# Side-chain replacements in a minibinder against Neuromedin U

The starting design was a helical minibinder of 78 residues, modelled against Neuromedin U from Flavobacteriaceae.

Target sequence: MKKNSLLFLLLGLWCSTESFSQVKEEEKSSGAALATNPLAYVTKLQFQPNFTFLDNGGKQFAIFNRIIRPSKSLGLPFIKSKNPDKFYTIYRLEAPIISKTVTDQASNFNATGTDDFILLDAIALKRNWGIAGVGGGVLIPLGSPNTLSFGKWCAGPTGVVIYNKVPKLQLVMLVQQFFSFAGNSDRPDQNFMYFQPQVTKLFPNGYFIQTFPIMKFDWENDKFTIPVNLMFGKAFAKDRSMFLGPQYVVNGPAGIKDSWAIMFNINTMFQ

Starting sequence: GEVKLDNVKDDPEIEALEESYLKKNKDFKKSKDGYIYYKGKPVLTSKQFKLFLQLLFSGKIYSLDDFLRFLEKKEKKQ

Modelled complex:
């Protein structure tokens, strides 16, 4: 559909008794759809504080800082896409800040600093049903102090599928495998996969409800962490959203199973 | 065999953690022979045990078995 055809459709809606409300609501709904789509062609800056209460009496405060940037490239920035409307790249950098405490009558553990950084690079293919993406990630052992870091460089493939052909519904499946390949030989090898199904339901006026449990499958240690969560969100405009909600770990290693978290997110998008 | 750990530093907070963990977890005992015993069997040196606790409480491993598998792999590479 050409831009002028969309403008005439919106102008036609303005001639109805609800035209301004529909345009305003459509912009909020568009913001919600963009915010919840990990392969959307939009620059995002995300701040996500998570407050976690571990089953062993520990507490963790984490702020996940993320920069997401699209590019009209194919994987590497010096390889240009010949059809960037359909083929493009999403770069994602995650830089967590963590404060973790385990304090009870007989033990003290405190560590505050950065966790390791994760850089993702995915080539996106737009389809009439959604978006498919393939790429890779690198885990960079920049966590400090050393107790917050794997101490290993890790890398592995990324896969993403987004289905959004059903009105007001967005389905996502993201897989990220990591294998260690370099780093501190006194630290354990890493072989684990993140799996993140996501379901988002969009409501009028930019409201949305979503779930996006990030599951971790640690193949090195044969341990699986399976959370459930529910987030209540609102997009205030095409370029701003936030969400808030609880998470509970239904299955996982001792000390992680039965943990709770409150997750809050502020997302700003740039054209 | 003895697995060398070159990058484990002495840290008063880790010393305190070791002491409190041994007090709370009676299956672990520190012996005069320089080993940490688990359920009566020597499993780790004191240096290895400190690394184990650091990794366990930071959430980078989940159990003693995870750490022992790591040490076995490291021993074979040495």

The binder's second and third helices lay against target Phe109, and the following loop reached target Asp115 and Lys223. Its first and fourth helices met the target loop around Asp186.

All structures and outcomes here came from computational prediction, not experiment. Each design was compared with its parent, the best sequence up to that point.

## The binder's loop and flanking helices

The first design changed glutamate 13 to aspartate, lysine 60 to tyrosine and aspartate 66 to threonine. Glu13 had no stable contact, while Lys60 and Asp66 formed salt bridges with target Asp115 and Lys223, respectively. Predicted affinity decreased. Asp13 only grazed the target, Tyr60 rested on target Ser149 and Phe150, and both bridges disappeared. Losing those charge pairs was a plausible cause, although no replacement was isolated.

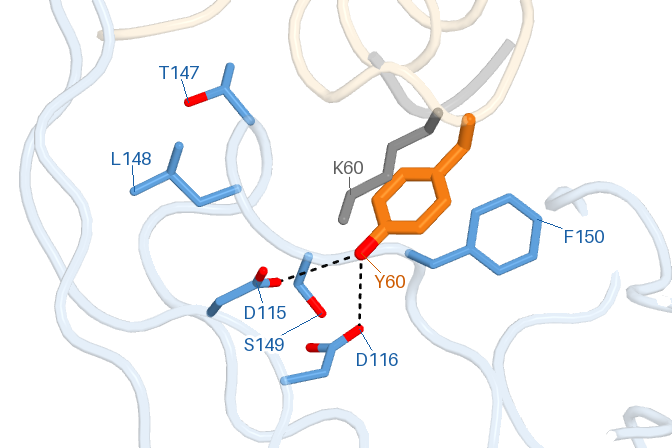
Lysine 60 to tyrosine near target Asp115, Ser149 and Phe150, with the old side chain gray, the new one orange and target residues blue. In every panel, a dashed line is a polar contact in that particular model; a bond that most other predictions lack is treated as absent in the text.

Next came serine 58 to threonine, at a residue that touched target Thr147 and hydrogen-bonded to its backbone. Predicted affinity was essentially unchanged, and the parent stayed. Threonine kept the bond and, being a methyl group larger, also reached target Phe109.

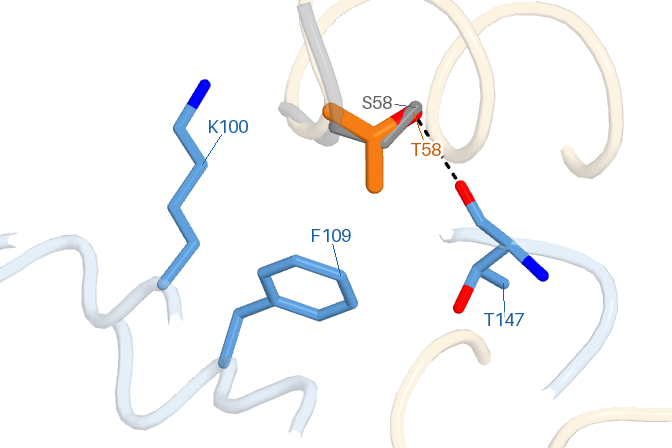
Serine 58 to threonine, with target Phe109 and Thr147.

Another design combined asparagine 7 to lysine, phenylalanine 57 to methionine and phenylalanine 70 to glutamine. Asn7 had hydrogen-bonded to target Asn184 and Asp186, Phe57 had lain against target Val102 and Phe109, and Phe70 had covered target Asp186 to Pro188. This was a poorer predicted binder. Lys7 lost hold of the target, Met57 retained its neighbours, and Gln70 hydrogen-bonded to target Asp189 and Glu220. These bonds may not have repaid the loss of aromatic packing and of the Asn7 contacts.

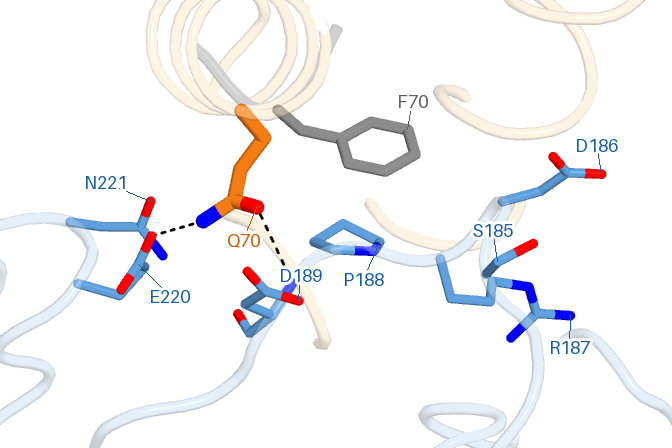
Phenylalanine 70 to glutamine, with target Asp186 to Asp189 and Glu220.

Glutamate 13 to glutamine removed a charge from a residue with no lasting target contact. Predicted affinity held level, so the replacement was not retained. The amide nevertheless touched target Phe109 and hydrogen-bonded to the backbone of target Asn110.

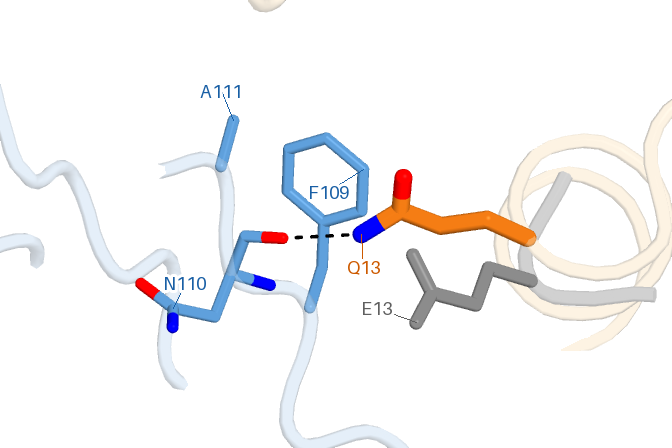
Glutamate 13 to glutamine, with target Phe109 and Asn110.

## Around target Thr147 and Pro188

Leucine 55 to phenylalanine was paired with serine 58 to asparagine. Leu55 had rested on target Arg187 and Pro188, and Ser58 had bonded to the target's Thr147 backbone. Predicted affinity fell sharply. The complex could not be modelled reliably, so crowding by the larger side chains remained a conjecture.

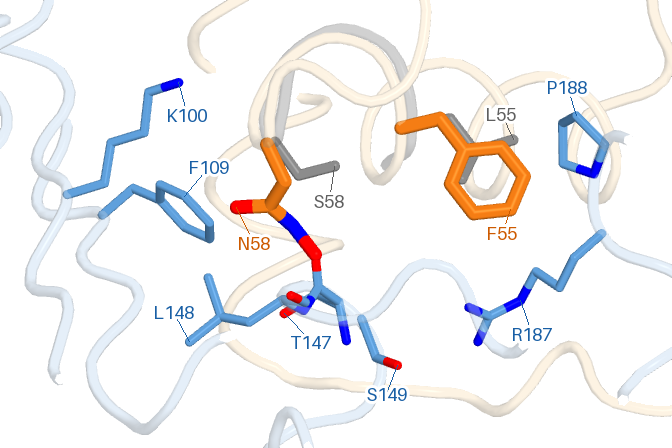
Leucine 55 to phenylalanine and serine 58 to asparagine, with target Thr147, Arg187 and Pro188.

Phenylalanine 70 to tyrosine added a hydroxyl to the ring covering target Asp186 to Pro188. The result was a poorer predicted binder. Tyrosine preserved the packing and even gained a hydrogen bond to the target's Asp186 backbone. Drawing the hydroxyl out of water may have cost more than that bond returned, a preference for nonpolar surface consistent with the earlier glutamine design.

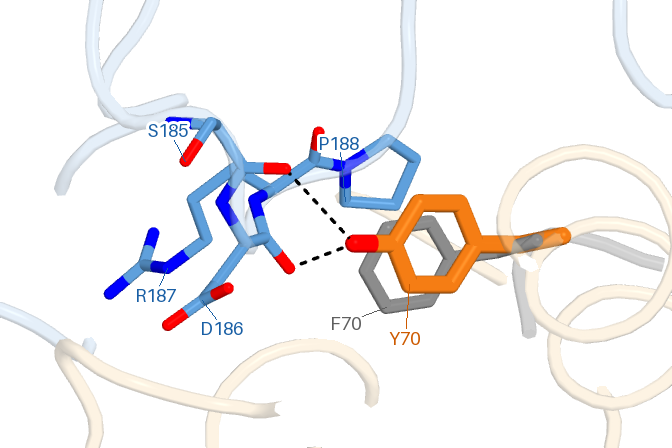
Phenylalanine 70 to tyrosine, with target Asp186, Arg187 and Pro188.

The next design carried aspartate 6 to alanine, serine 63 to arginine and aspartate 66 to alanine. Asp6 had made a backbone hydrogen bond to target Asp186, Ser63 had brushed target Lys223, and Asp66 had paired with that lysine. A large decrease in predicted affinity followed, and no dependable binding arrangement emerged. Removing the lysine's acidic partner while placing a positive charge nearby could have turned attraction into repulsion.

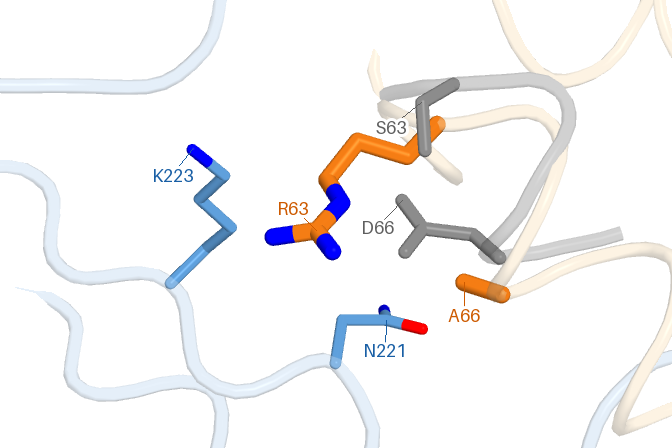
Serine 63 to arginine and aspartate 66 to alanine, with target Asn221 and Lys223.

Glutamate 13 to glutamine and serine 58 to threonine then returned alongside lysine 24 to asparagine. In the parent, Glu13 was free, Lys24 touched target Ala106, and Ser58 bonded to target Thr147. Predicted affinity increased, and this design became the parent. Gln13 repeated its earlier contacts, Asn24 met target Gln105 and Ala106, and Thr58 extended to target Phe109 and Leu148. Since Gln13 and Thr58 had each been neutral alone, the gain could have reflected Asn24 or several small effects together.

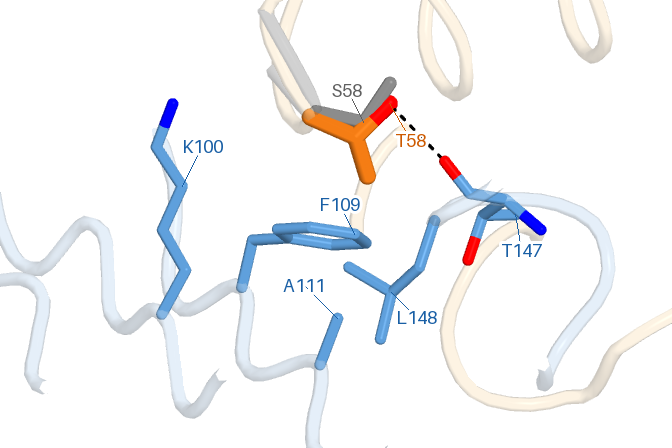
Serine 58 to threonine, with target Phe109, Thr147 and Leu148.

## The periphery and the target's Lys223 patch

Serine 46 to alanine altered a third-helix position with no steady target contact. The design was neither a better nor a poorer predicted binder and was set aside. Alanine likewise stayed clear of the interface.

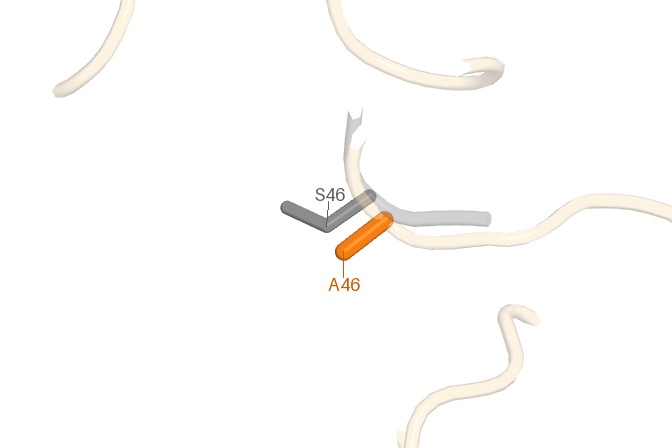
Serine 46 to alanine, with no target residue near enough to draw.

Tyrosine 21 to tryptophan accompanied serine 63 to aspartate. Tyr21 had no persistent contact, and Ser63 only skimmed target Lys223. The pair gave a better predicted binder, and both were carried forward. The larger Trp21 ring reached target Asp104, while Asp63 formed a salt bridge with target Lys223. Added packing or complementary charge could each have contributed.

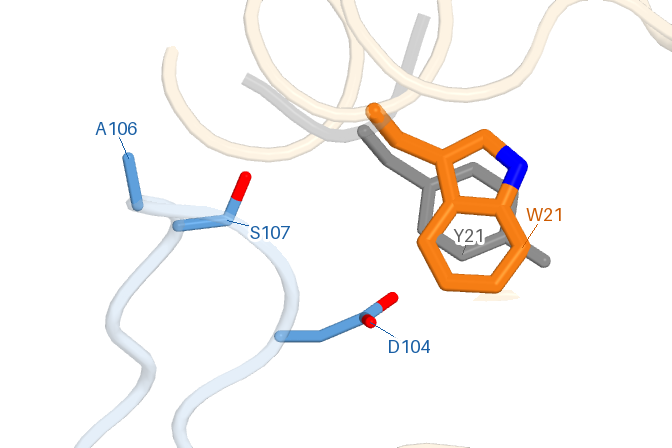
Tyrosine 21 to tryptophan, with target Asp104, Ala106 and Ser107.

Glutamate 72 to aspartate shortened a fourth-helix side chain that did not engage the target. There was no appreciable change in predicted affinity, and the parent stood. Aspartate kept the charge and also found no partner.

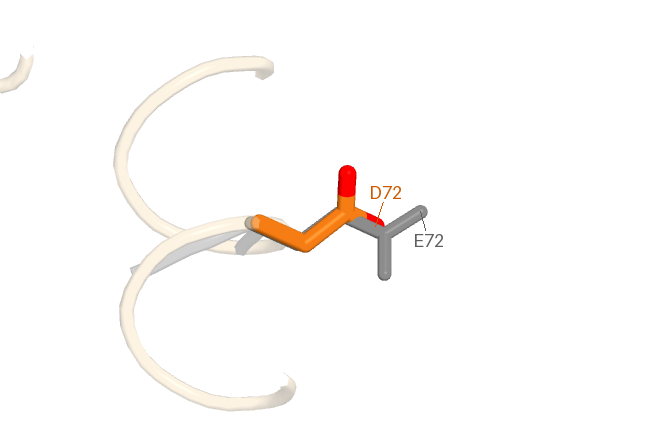
Glutamate 72 to aspartate, with no target residue in drawing range.

Serine 20 to glutamine, glutamine 54 to lysine and tyrosine 62 to histidine were made together. Ser20 had hydrogen-bonded to target Ser107, Gln54 had touched target Thr147, and Tyr62 had lain among target Asp218, Lys223, Pro253 and Ile256. Predicted affinity dropped. Lys54 stayed on Thr147, but Gln20 lost the hydrogen bond and the smaller His62 no longer reached Ile256, either of which might have mattered. The first helix also lost contacts with target Asp186.

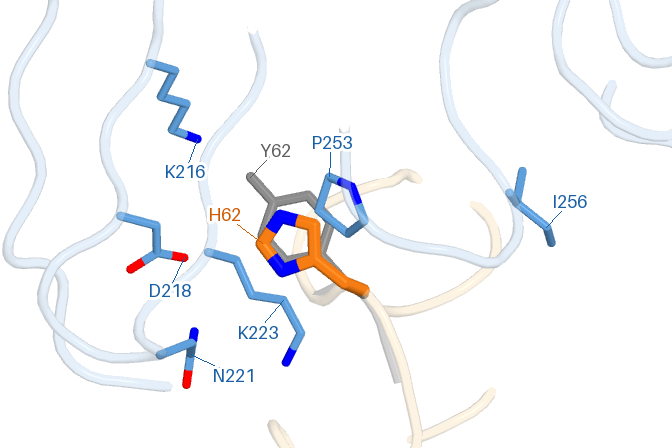
Tyrosine 62 to histidine, with target Asp218, Lys223, Pro253 and Ile256.

Phenylalanine 52 to glycine removed a third-helix ring that made no regular target contact. Predicted affinity rose, making this the new parent. Glycine made no contact either, but binder Leu55 gained target Thr147, and binder Tyr62 gained target Asn221 and a hydrogen bond to Asp218. The first helix again lost Asp186 contacts, suggesting that these were dispensable. The binder may have settled differently, though the contacts did not establish a cause.

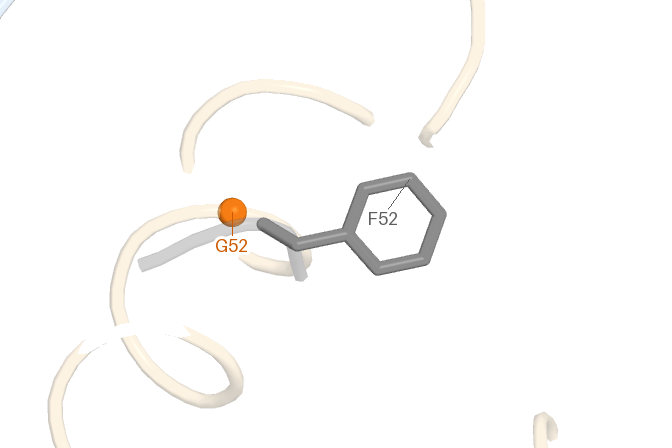
Phenylalanine 52 to glycine, with no target residue close enough to show.

Isoleucine 14 to valine was combined with aspartate 63 to serine. Ile14 had leaned on target Phe109, and Asp63 had paired with target Lys223. Predicted affinity remained about the same, and the parent was kept. Val14 barely reached Phe109 and Ser63 made no bridge, so neither original contact appeared essential.

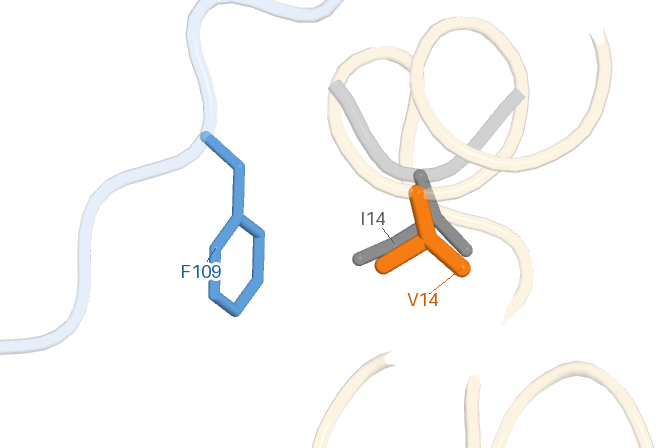
Isoleucine 14 to valine, with target Phe109.

## The interface as a whole

The best design carried Gln13, Trp21, Asn24, Gly52, Thr58 and Asp63. It was a far better predicted binder than the start, with a confidently modelled interface, although Trp21 and Asn24 no longer made steady target contacts.

Best sequence: GEVKLDNVKDDPQIEALEESWLKNNKDFKKSKDGYIYYKGKPVLTSKQFKLGLQLLFTGKIYDLDDFLRFLEKKEKKQ

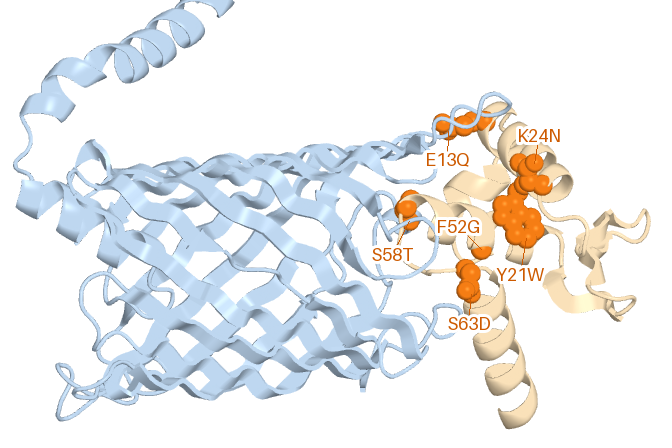
The final complex, with the target pale blue, the binder pale orange and side chains differing from the start as orange spheres.

The predictions favored nonpolar cover for target Phe109, supplied by binder Leu17 and Phe57, with a small hydroxyl-bearing residue at binder position 58 bonding to the target's Thr147 backbone. They also favored binder Leu55 and Phe70 against the target loop around Arg187, and binder Tyr62 reaching target Pro253 and Ile256. Complementary charges completed the modelled interface: binder Lys60 faced target Asp115, and binder Asp66 faced target Lys223. Away from the contacts, glycine was preferred to phenylalanine at binder position 52.

Within the binder, the predictions argued against tyrosine at 70. On the weaker evidence of combined replacements, they also discouraged extra bulk at 55 and 58, a smaller ring at 62, a positive charge at 63, and loss of the charges at 60 and 66.